# Substitutions in a nanobody designed against YbaB

The target, the DNA-binding protein YbaB from Schaalia hyovaginalis: MTSEAAMAQIRRIEEQVAQANQRADLMKSFQQRVEELRGTATSQRREVSVQVDSGGRLTDVEFTAGFAKLSTQEMADVFLRTLAAARKDAAATARILAIDTFGEDSPVTEQLLAAYERTMPAAPEETGAPPKNRGPILRREL

The starting nanobody (VHH): EVQLVESGGGVVQPGGSLRLSCVASRIILSDNAVAWYRQTPGNQRDWLATILPNGRTLYADSVKGRFTVSRDNAKNTVYLQMNSLRPEDTALYYCRDFDNNYWGQGTLVTVSS

Folding the sequences together gives this model.
Amino acid sequence: MTSEAAMAQIRRIEEQVAQANQRADLMKSFQQRVEELRGTATSQRREVSVQVDSGGRLTDVEFTAGFAKLSTQEMADVFLRTLAAARKDAAATARILAIDTFGEDSPVTEQLLAAYERTMPAAPEETGAPPKNRGPILRREL
Amino acid sequence: EVQLVESGGGVVQPGGSLRLSCVASRIILSDNAVAWYRQTPGNQRDWLATILPNGRTLYADSVKGRFTVSRDNAKNTVYLQMNSLRPEDTALYYCRDFDNNYWGQGTLVTVSS
Repeated sequence: MTSEAAMAQIRRIEEQVAQANQRADLMKSFQQRVEELRGTATSQRREVSVQVDSGGRLTDVEFTAGFAKLSTQEMADVFLRTLAAARKDAAATARILAIDTFGEDSPVTEQLLAAYERTMPAAPEETGAPPKNRGPILRREL
Repeated sequence: EVQLVESGGGVVQPGGSLRLSCVASRIILSDNAVAWYRQTPGNQRDWLATILPNGRTLYADSVKGRFTVSRDNAKNTVYLQMNSLRPEDTALYYCRDFDNNYWGQGTLVTVSS
């Protein structure tokens, strides 16, 4: 191997290390921003406001007098719908942060969002009714 | 079919201001995340700002504090208010329906002394 060929290979290796370090720094920046992100939602009639963290964990709830006037079934429904909306807001925010960090069309962006969605609890579907996991004795109130 | 139309671009001096508009047909913008991007020749489109259906806004660091995204639901219009413009803000500006992946054709902003 010639001296010039050896030096060229060293430069290529140094470039690859620099690129790997830059990618690692962007990943650290993205992970920190996602850890700090919060999703929020407020119900249509402002009965409840919900905040969740990046994992979809509830971090804050605010109720109004309007919430207290609801039936217990309406309380459950509006809370679960608002929680689902807050989780959707967090997911949308995470997508935007990935685009801001890595670019719109980056395969890294696609890979990170897929990994994030696997670790985040799935938002409940629209939740007008409780889950049907009960035996014949337990019934949903209407 | 669905169209997003940007307007309000033009030539301004450094330090000046412009307000861009994005008007949609056949979709309701308030139901969707709507984003502003910009592009210079030879480069990818850069994300600038997004307004979410709940009204929350997010900004790229490069424009935070200078640009403001807002929405007028009655006019089905999203705005980008750009203040303290700099020569590096010269670009073609696009709005995007982020959820349905529709793009406008862009409006040109030139910041030049």

The site lay mainly along a target helix running from K88 to D100, where A92, I96, L97 and I99 offered a nonpolar surface among charged and polar neighbours. Target T40, on a strand, flanked one end, and target E104, in a loop, flanked the other. Residues are numbered sequentially along each chain, with no antibody numbering scheme.

In the starting model, binder W47, T50, L58 and F98 gathered around target I96. Binder N54 and R56 made polar contacts around target D89, while binder Y37 and R96 engaged target E104.

Plausible as they may be, all the structures and binding effects described here were computed, and none was measured. Each variant was built on, and compared with, the best design up to that point, called the baseline.

## R96Q and F98E

Both substitutions fell in the binder's CDR3. R96 had formed a salt bridge with target E104, despite lying near the like charge of target R95, and F98 had rested against target I96 and I99.

The variant was predicted to associate far less readily than the baseline, and it could not be placed reliably on the target. Glutamine cannot form the salt bridge, and glutamate would bring a charge against two aliphatic side chains. Either could have been responsible.

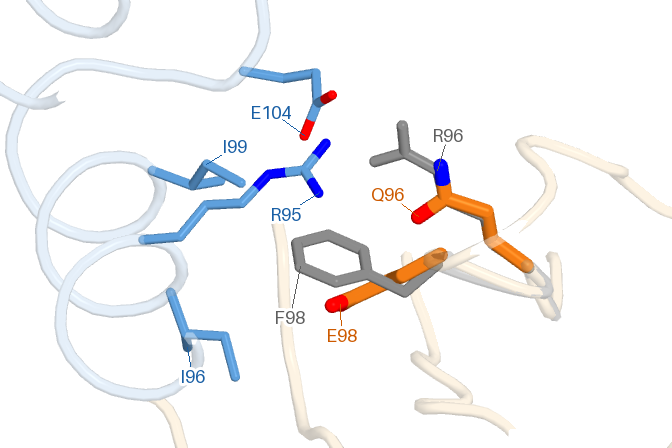
Binder F98E and R96Q with target R95, I96, I99 and E104; in the close-ups, old side chains are gray, new ones orange and target residues blue. In every panel, a dashed line is a polar contact in that particular model; only those that persist from model to model count as bonds in the text.

## L58Y and F98L

Binder L58, in CDR2, had leaned on target I96, a residue it shared with binder F98.

Together, L58Y and F98L were predicted to weaken binding greatly. No dependable pose emerged. Enlarging one side chain while shrinking another may have spoiled the fit around target I96, but the pair could not show whether one substitution or both were at fault.

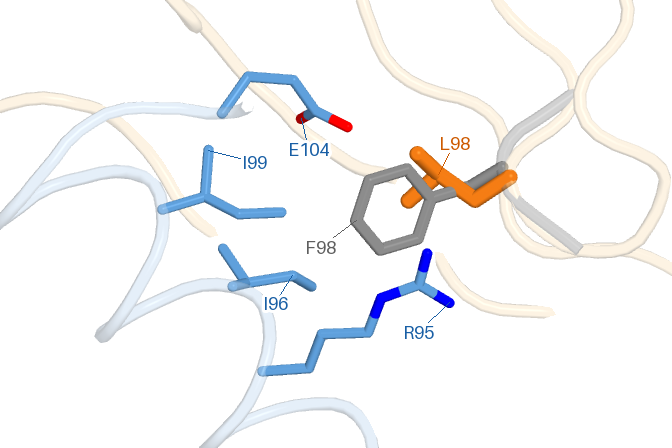
Binder F98L with target R95, I96, I99 and E104.

## T50Q and N54Y

In the binder's CDR2, T50 had touched target I96, while N54 had hydrogen-bonded to target D89 and the backbone of target T40.

Following these substitutions, the binder was expected to hold the target far less tightly. Its position became uncertain. A tyrosine probably could not reproduce the short asparagine's link between strand and helix, and glutamine would put a longer polar group beside an isoleucine.

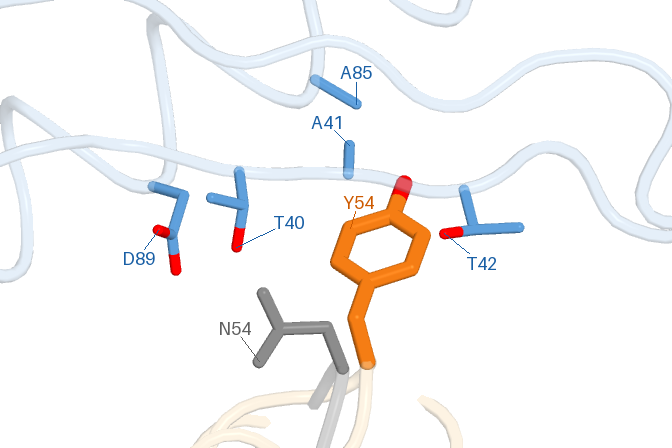
Binder N54Y with target T40, A41, T42, A85 and D89.

## L58K and F98Y

Here binder L58, next to target I96, became lysine, and binder F98, against target I96 and I99, gained a hydroxyl.

The model had this variant associating much less readily than the baseline, with no trustworthy arrangement of the complex. Both substitutions added polarity to a nonpolar contact. Burying an amine or a hydroxyl without a partner is costly, which offers a possible explanation.

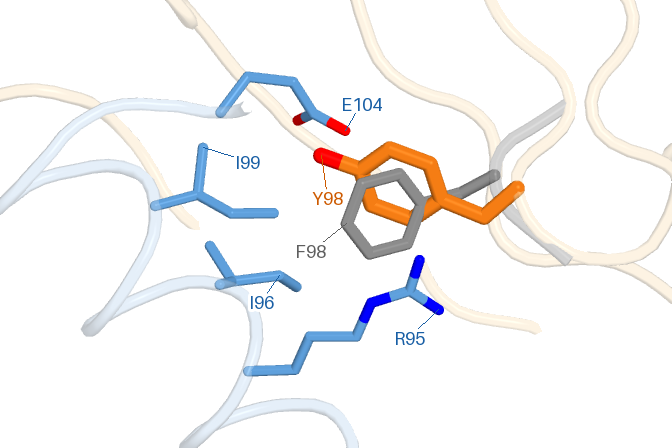
Binder F98Y with target R95, I96, I99 and E104.

## F98L and N101D

Leucine again replaced the binder phenylalanine that lay against target I96 and I99. It came this time with a substitution at N101, a CDR3 residue that had made no lasting target contact.

The pair strengthened predicted binding, and this variant became the baseline. The pose shifted, with binder L98 now nestled against target R95 and I96 and hydrogen-bonded through its backbone to R95. Binder D101 still had no steady partner. The smaller leucine may have let CDR3 settle more snugly against the helix, although neither substitution was tested alone and the credit remained shared.

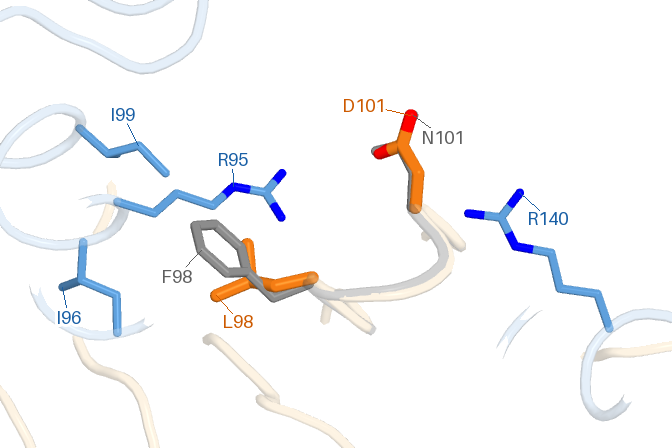
Binder F98L and N101D with target R95, I96, I99 and R140.

## R26I and Y102T

Neither binder R26, in CDR1, nor binder Y102, in CDR3, had been in steady contact with the target.

After these substitutions, the binder was predicted to bind less tightly, so the baseline stood. The pose moved, but neither new residue engaged the target, and the contacts did not explain the loss.

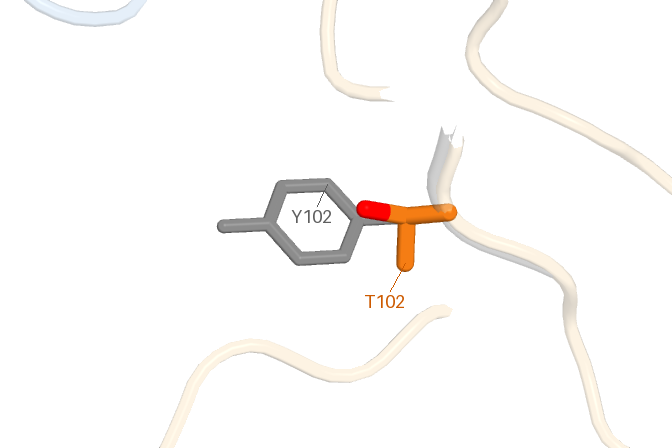
Binder Y102T, with no target residue close enough to be drawn.

## L58Y and N100D

Tyrosine was tried again at binder L58, beside target I96. Its companion was an aspartate at binder N100, a CDR3 position without a persistent target contact.

This variant was computed to associate far less readily than the baseline, and no convincing pose was found. Both variants carrying L58Y had now fared badly, whereas F98L had been accepted without it. That cast suspicion on the bulkier tyrosine, though the added charge of N100D could also have mattered.

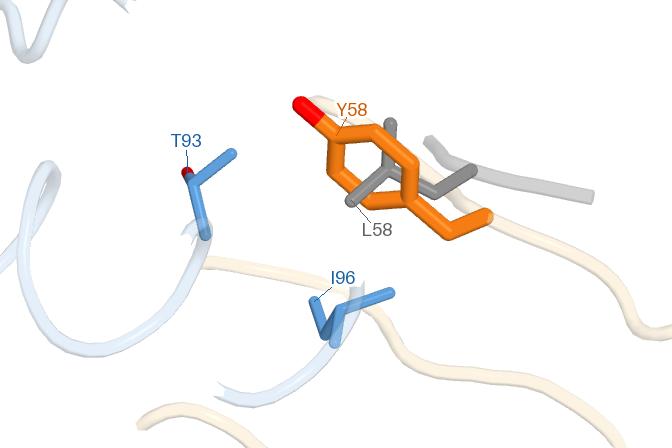
Binder L58Y with target T93 and I96.

## L98Q

Binder L98 had sat against target R95 and I96, with a backbone hydrogen bond to R95.

L98Q sharply weakened predicted binding, leaving the placement of the binder unresolved. Glutamine is close to leucine in size and has the same backbone groups, so the likely cause was its polar amide. This single substitution suggested that position 98 needed a nonpolar side chain.

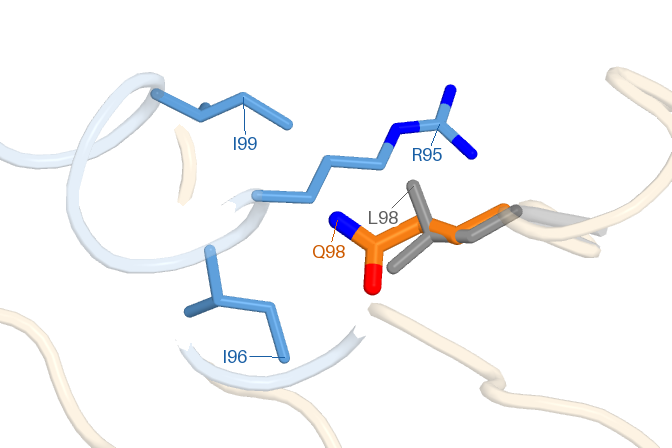
Binder L98Q with target R95, I96 and I99.

## A33V

Binder A33, in CDR1, had made no consistent contact with the target.

With A33V, the binder was expected to bind more tightly, and the substitution was carried into a new baseline. The pose adjusted, and the valine just grazed target A92 and I96. Its two extra methyl groups may have filled a little space at the edge of the nonpolar patch. With so light a contact, the repositioning could have mattered as much.

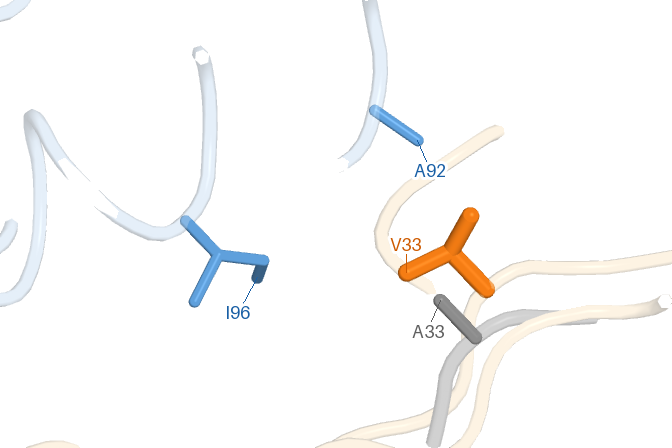
Binder A33V with target A92 and I96.

## L52F and P53S

These substitutions were neighbours in the binder's CDR2. L52 had only brushed target D89, A92 and T93, and P53 had no stable contact.

The variant was predicted to associate more readily than the baseline, which it replaced. Binder F52 lay against target A92, T93 and I96, and binder N54 gained a further hydrogen bond to target T40. The broad ring probably covered the helix better, with the small target alanine leaving it room. Binder S53 made no steady contact, but removing the proline may have let the loop relax, so the gain could not be assigned to the ring alone.

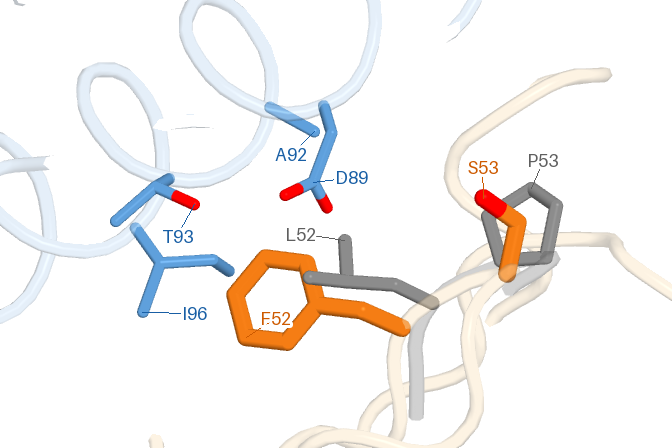
Binder L52F and P53S with target D89, A92, T93 and I96.

## R96Y

Binder R96 had kept its salt bridge with target E104 and was still close to target R95.

R96Y was predicted to weaken binding severely, and the complex no longer took a well-defined form. Tyrosine would remove any repulsion from target R95, but it would also give up the ion pair. The attraction to target E104 appeared to matter more, although a poor fit of the ring was also possible.

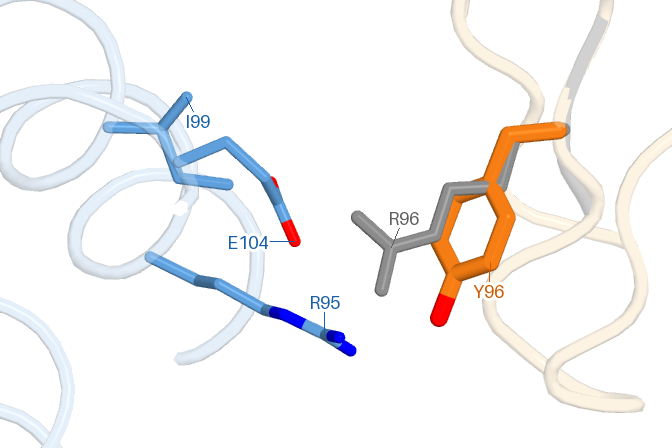
Binder R96Y with target R95, I99 and E104.

## T50D and R96E

Acidic residues replaced binder T50, which had touched target I96, and binder R96, the partner of target E104.

Following this pair, the binder was expected to bind far less tightly. No credible pose was obtained. A glutamate at binder position 96 might have suited target R95, but it would also face the negative charge of target E104. The aspartate, meanwhile, would be hard to accommodate against an isoleucine.

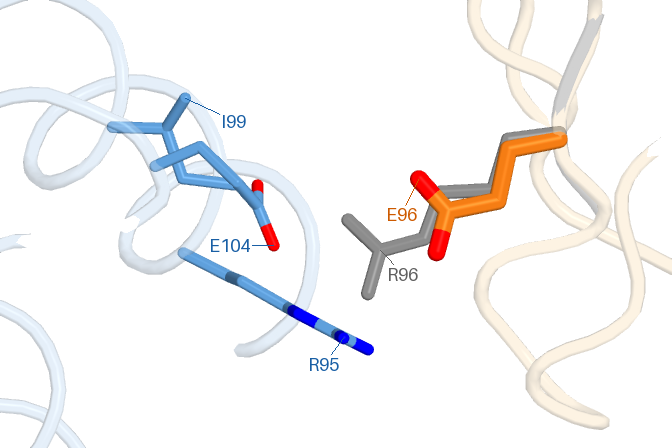
Binder R96E with target R95, I99 and E104.

## F52K and R96K

Lysines replaced binder F52, which had covered target A92, T93 and I96, and binder R96, which had paired with target E104.

This variant was predicted to associate less readily than the baseline and was not kept. In a shifted pose, binder K96 preserved the salt bridge with target E104, still near target R95, while binder K52 formed a salt bridge with target D89 and a hydrogen bond to target T93. Binder R56 lost its own bridge to D89 and hydrogen-bonded to target T40, from which binder N54 let go. Binder D101 picked up a salt bridge with target R95, and binder W103 met target E104.

The new contacts apparently did not repay the lost ring packing and the rearranged CDR2 network. The retained charge at binder position 96 may explain why a defined pose survived here, unlike with glutamine, tyrosine or glutamate.

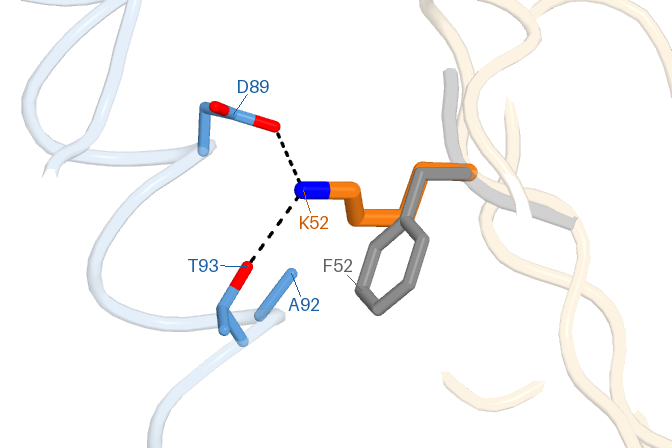
Binder F52K with target D89, A92 and T93.

## R56Q

Binder R56, in CDR2, had made a salt bridge with target D89 and a hydrogen bond to target T93.

R56Q greatly weakened binding in the model. The nanobody adopted a different pose, in which the glutamine had no steady target contact. A shorter, neutral side chain presumably could not anchor this end of the interface.

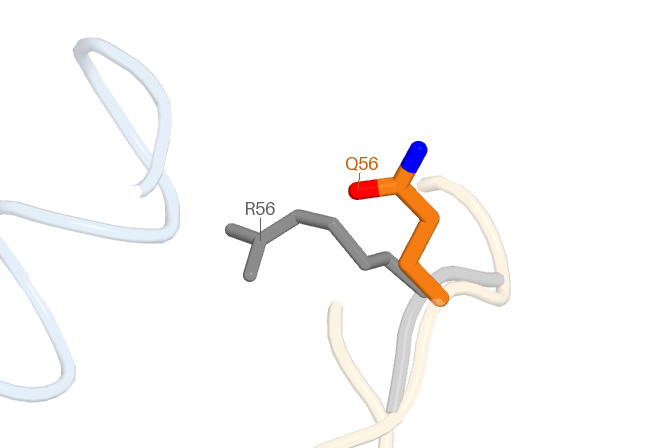
Binder R56Q, with no target residue near enough to be drawn.

## R56K

Lysine was next tried in place of the same binder arginine, retaining the positive charge that had faced target D89 and T93.

Following R56K, the binder was predicted to bind much less tightly. The pose again changed, and the lysine found no lasting partner. Charge alone therefore seemed insufficient. Arginine's reach and its flat guanidinium group, able to donate several hydrogen bonds, were probably needed to engage both target residues.

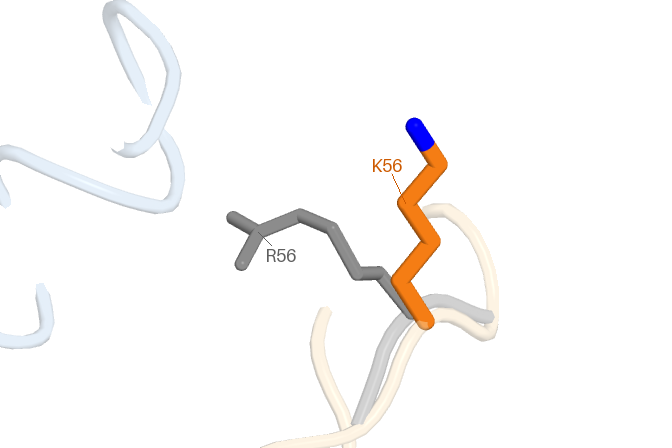
Binder R56K, with no target residue within drawing range.

## N54L and L58N

Binder N54 had hydrogen-bonded to target T40, including its backbone, and to target D89. Binder L58 by now made only glancing contact with target I96 and L97.

The variant was expected to associate far less readily than the baseline, and its pose was indeterminate. Leucine resembles asparagine in shape, but its side chain cannot make those hydrogen bonds, which was the likelier problem. The more polar residue at binder position 58 may have added to it.

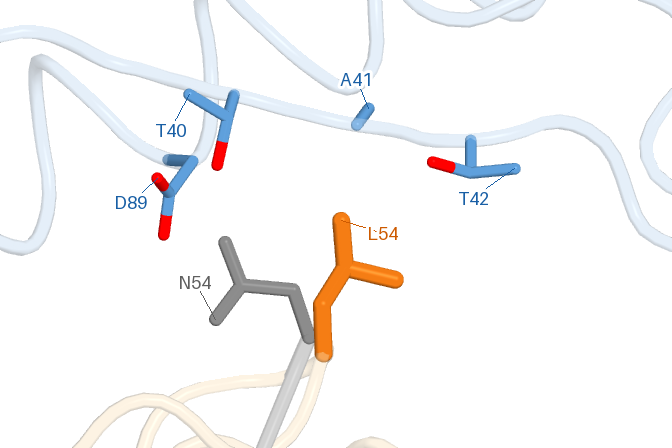
Binder N54L with target T40, A41, T42 and D89.

## D99S

Binder D99, in CDR3, had made only marginal contact with target K88.

D99S was predicted to weaken binding markedly, with no reliable pose remaining. So faint a contact did not account for so large an effect. The aspartate may have supplied a longer-range attraction to the lysine or helped to shape CDR3.

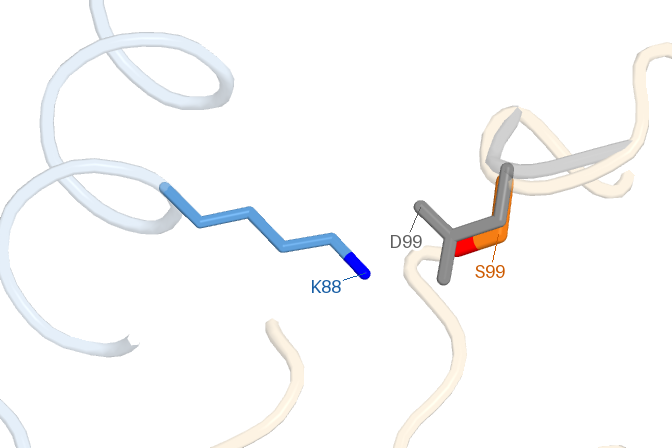
Binder D99S with target K88.

## The final design and the target's preferences

The best design carried A33V, L52F, P53S, F98L and N101D. It was predicted to bind far better than the starting nanobody, with a confidently modelled interface.

Its sequence: EVQLVESGGGVVQPGGSLRLSCVASRIILSDNVVAWYRQTPGNQRDWLATIFSNGRTLYADSVKGRFTVSRDNAKNTVYLQMNSLRPEDTALYYCRDLDNDYWGQGTLVTVSS

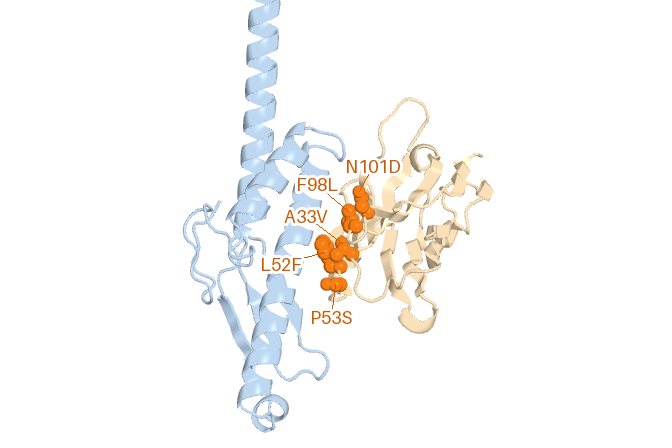
The whole final complex, with the target pale blue, the binder pale orange and the side chains that differ from the start shown as orange spheres.

The predictions favored a nonpolar cover over target I96 and its helical neighbours, supplied by binder W47, T50, F52 and L98, with a valine at binder position 33 at the margin. An aromatic ring appeared to suit position 52, and leucine suited position 98, where glutamine alone was enough to cause a large predicted loss.

They also favored a polar anchor at each end. At one, binder N54 linked target T40 and D89, while R56 held target D89 and T93 in a way that neither lysine nor glutamine reproduced. At the other, target E104 took a hydrogen bond from binder Y37 and a salt bridge from a positive residue at binder position 96, with arginine the best-supported choice. Framework residues Y37 and W47 were never varied, so their importance rested on contacts alone.

On these predictions, a designer should avoid bringing charged or more polar groups against target I96, removing the positive charge facing target E104, or disturbing binder N54 and R56. Binder L58 and D99 also seemed best retained despite their light contacts, although only D99 was tested on its own.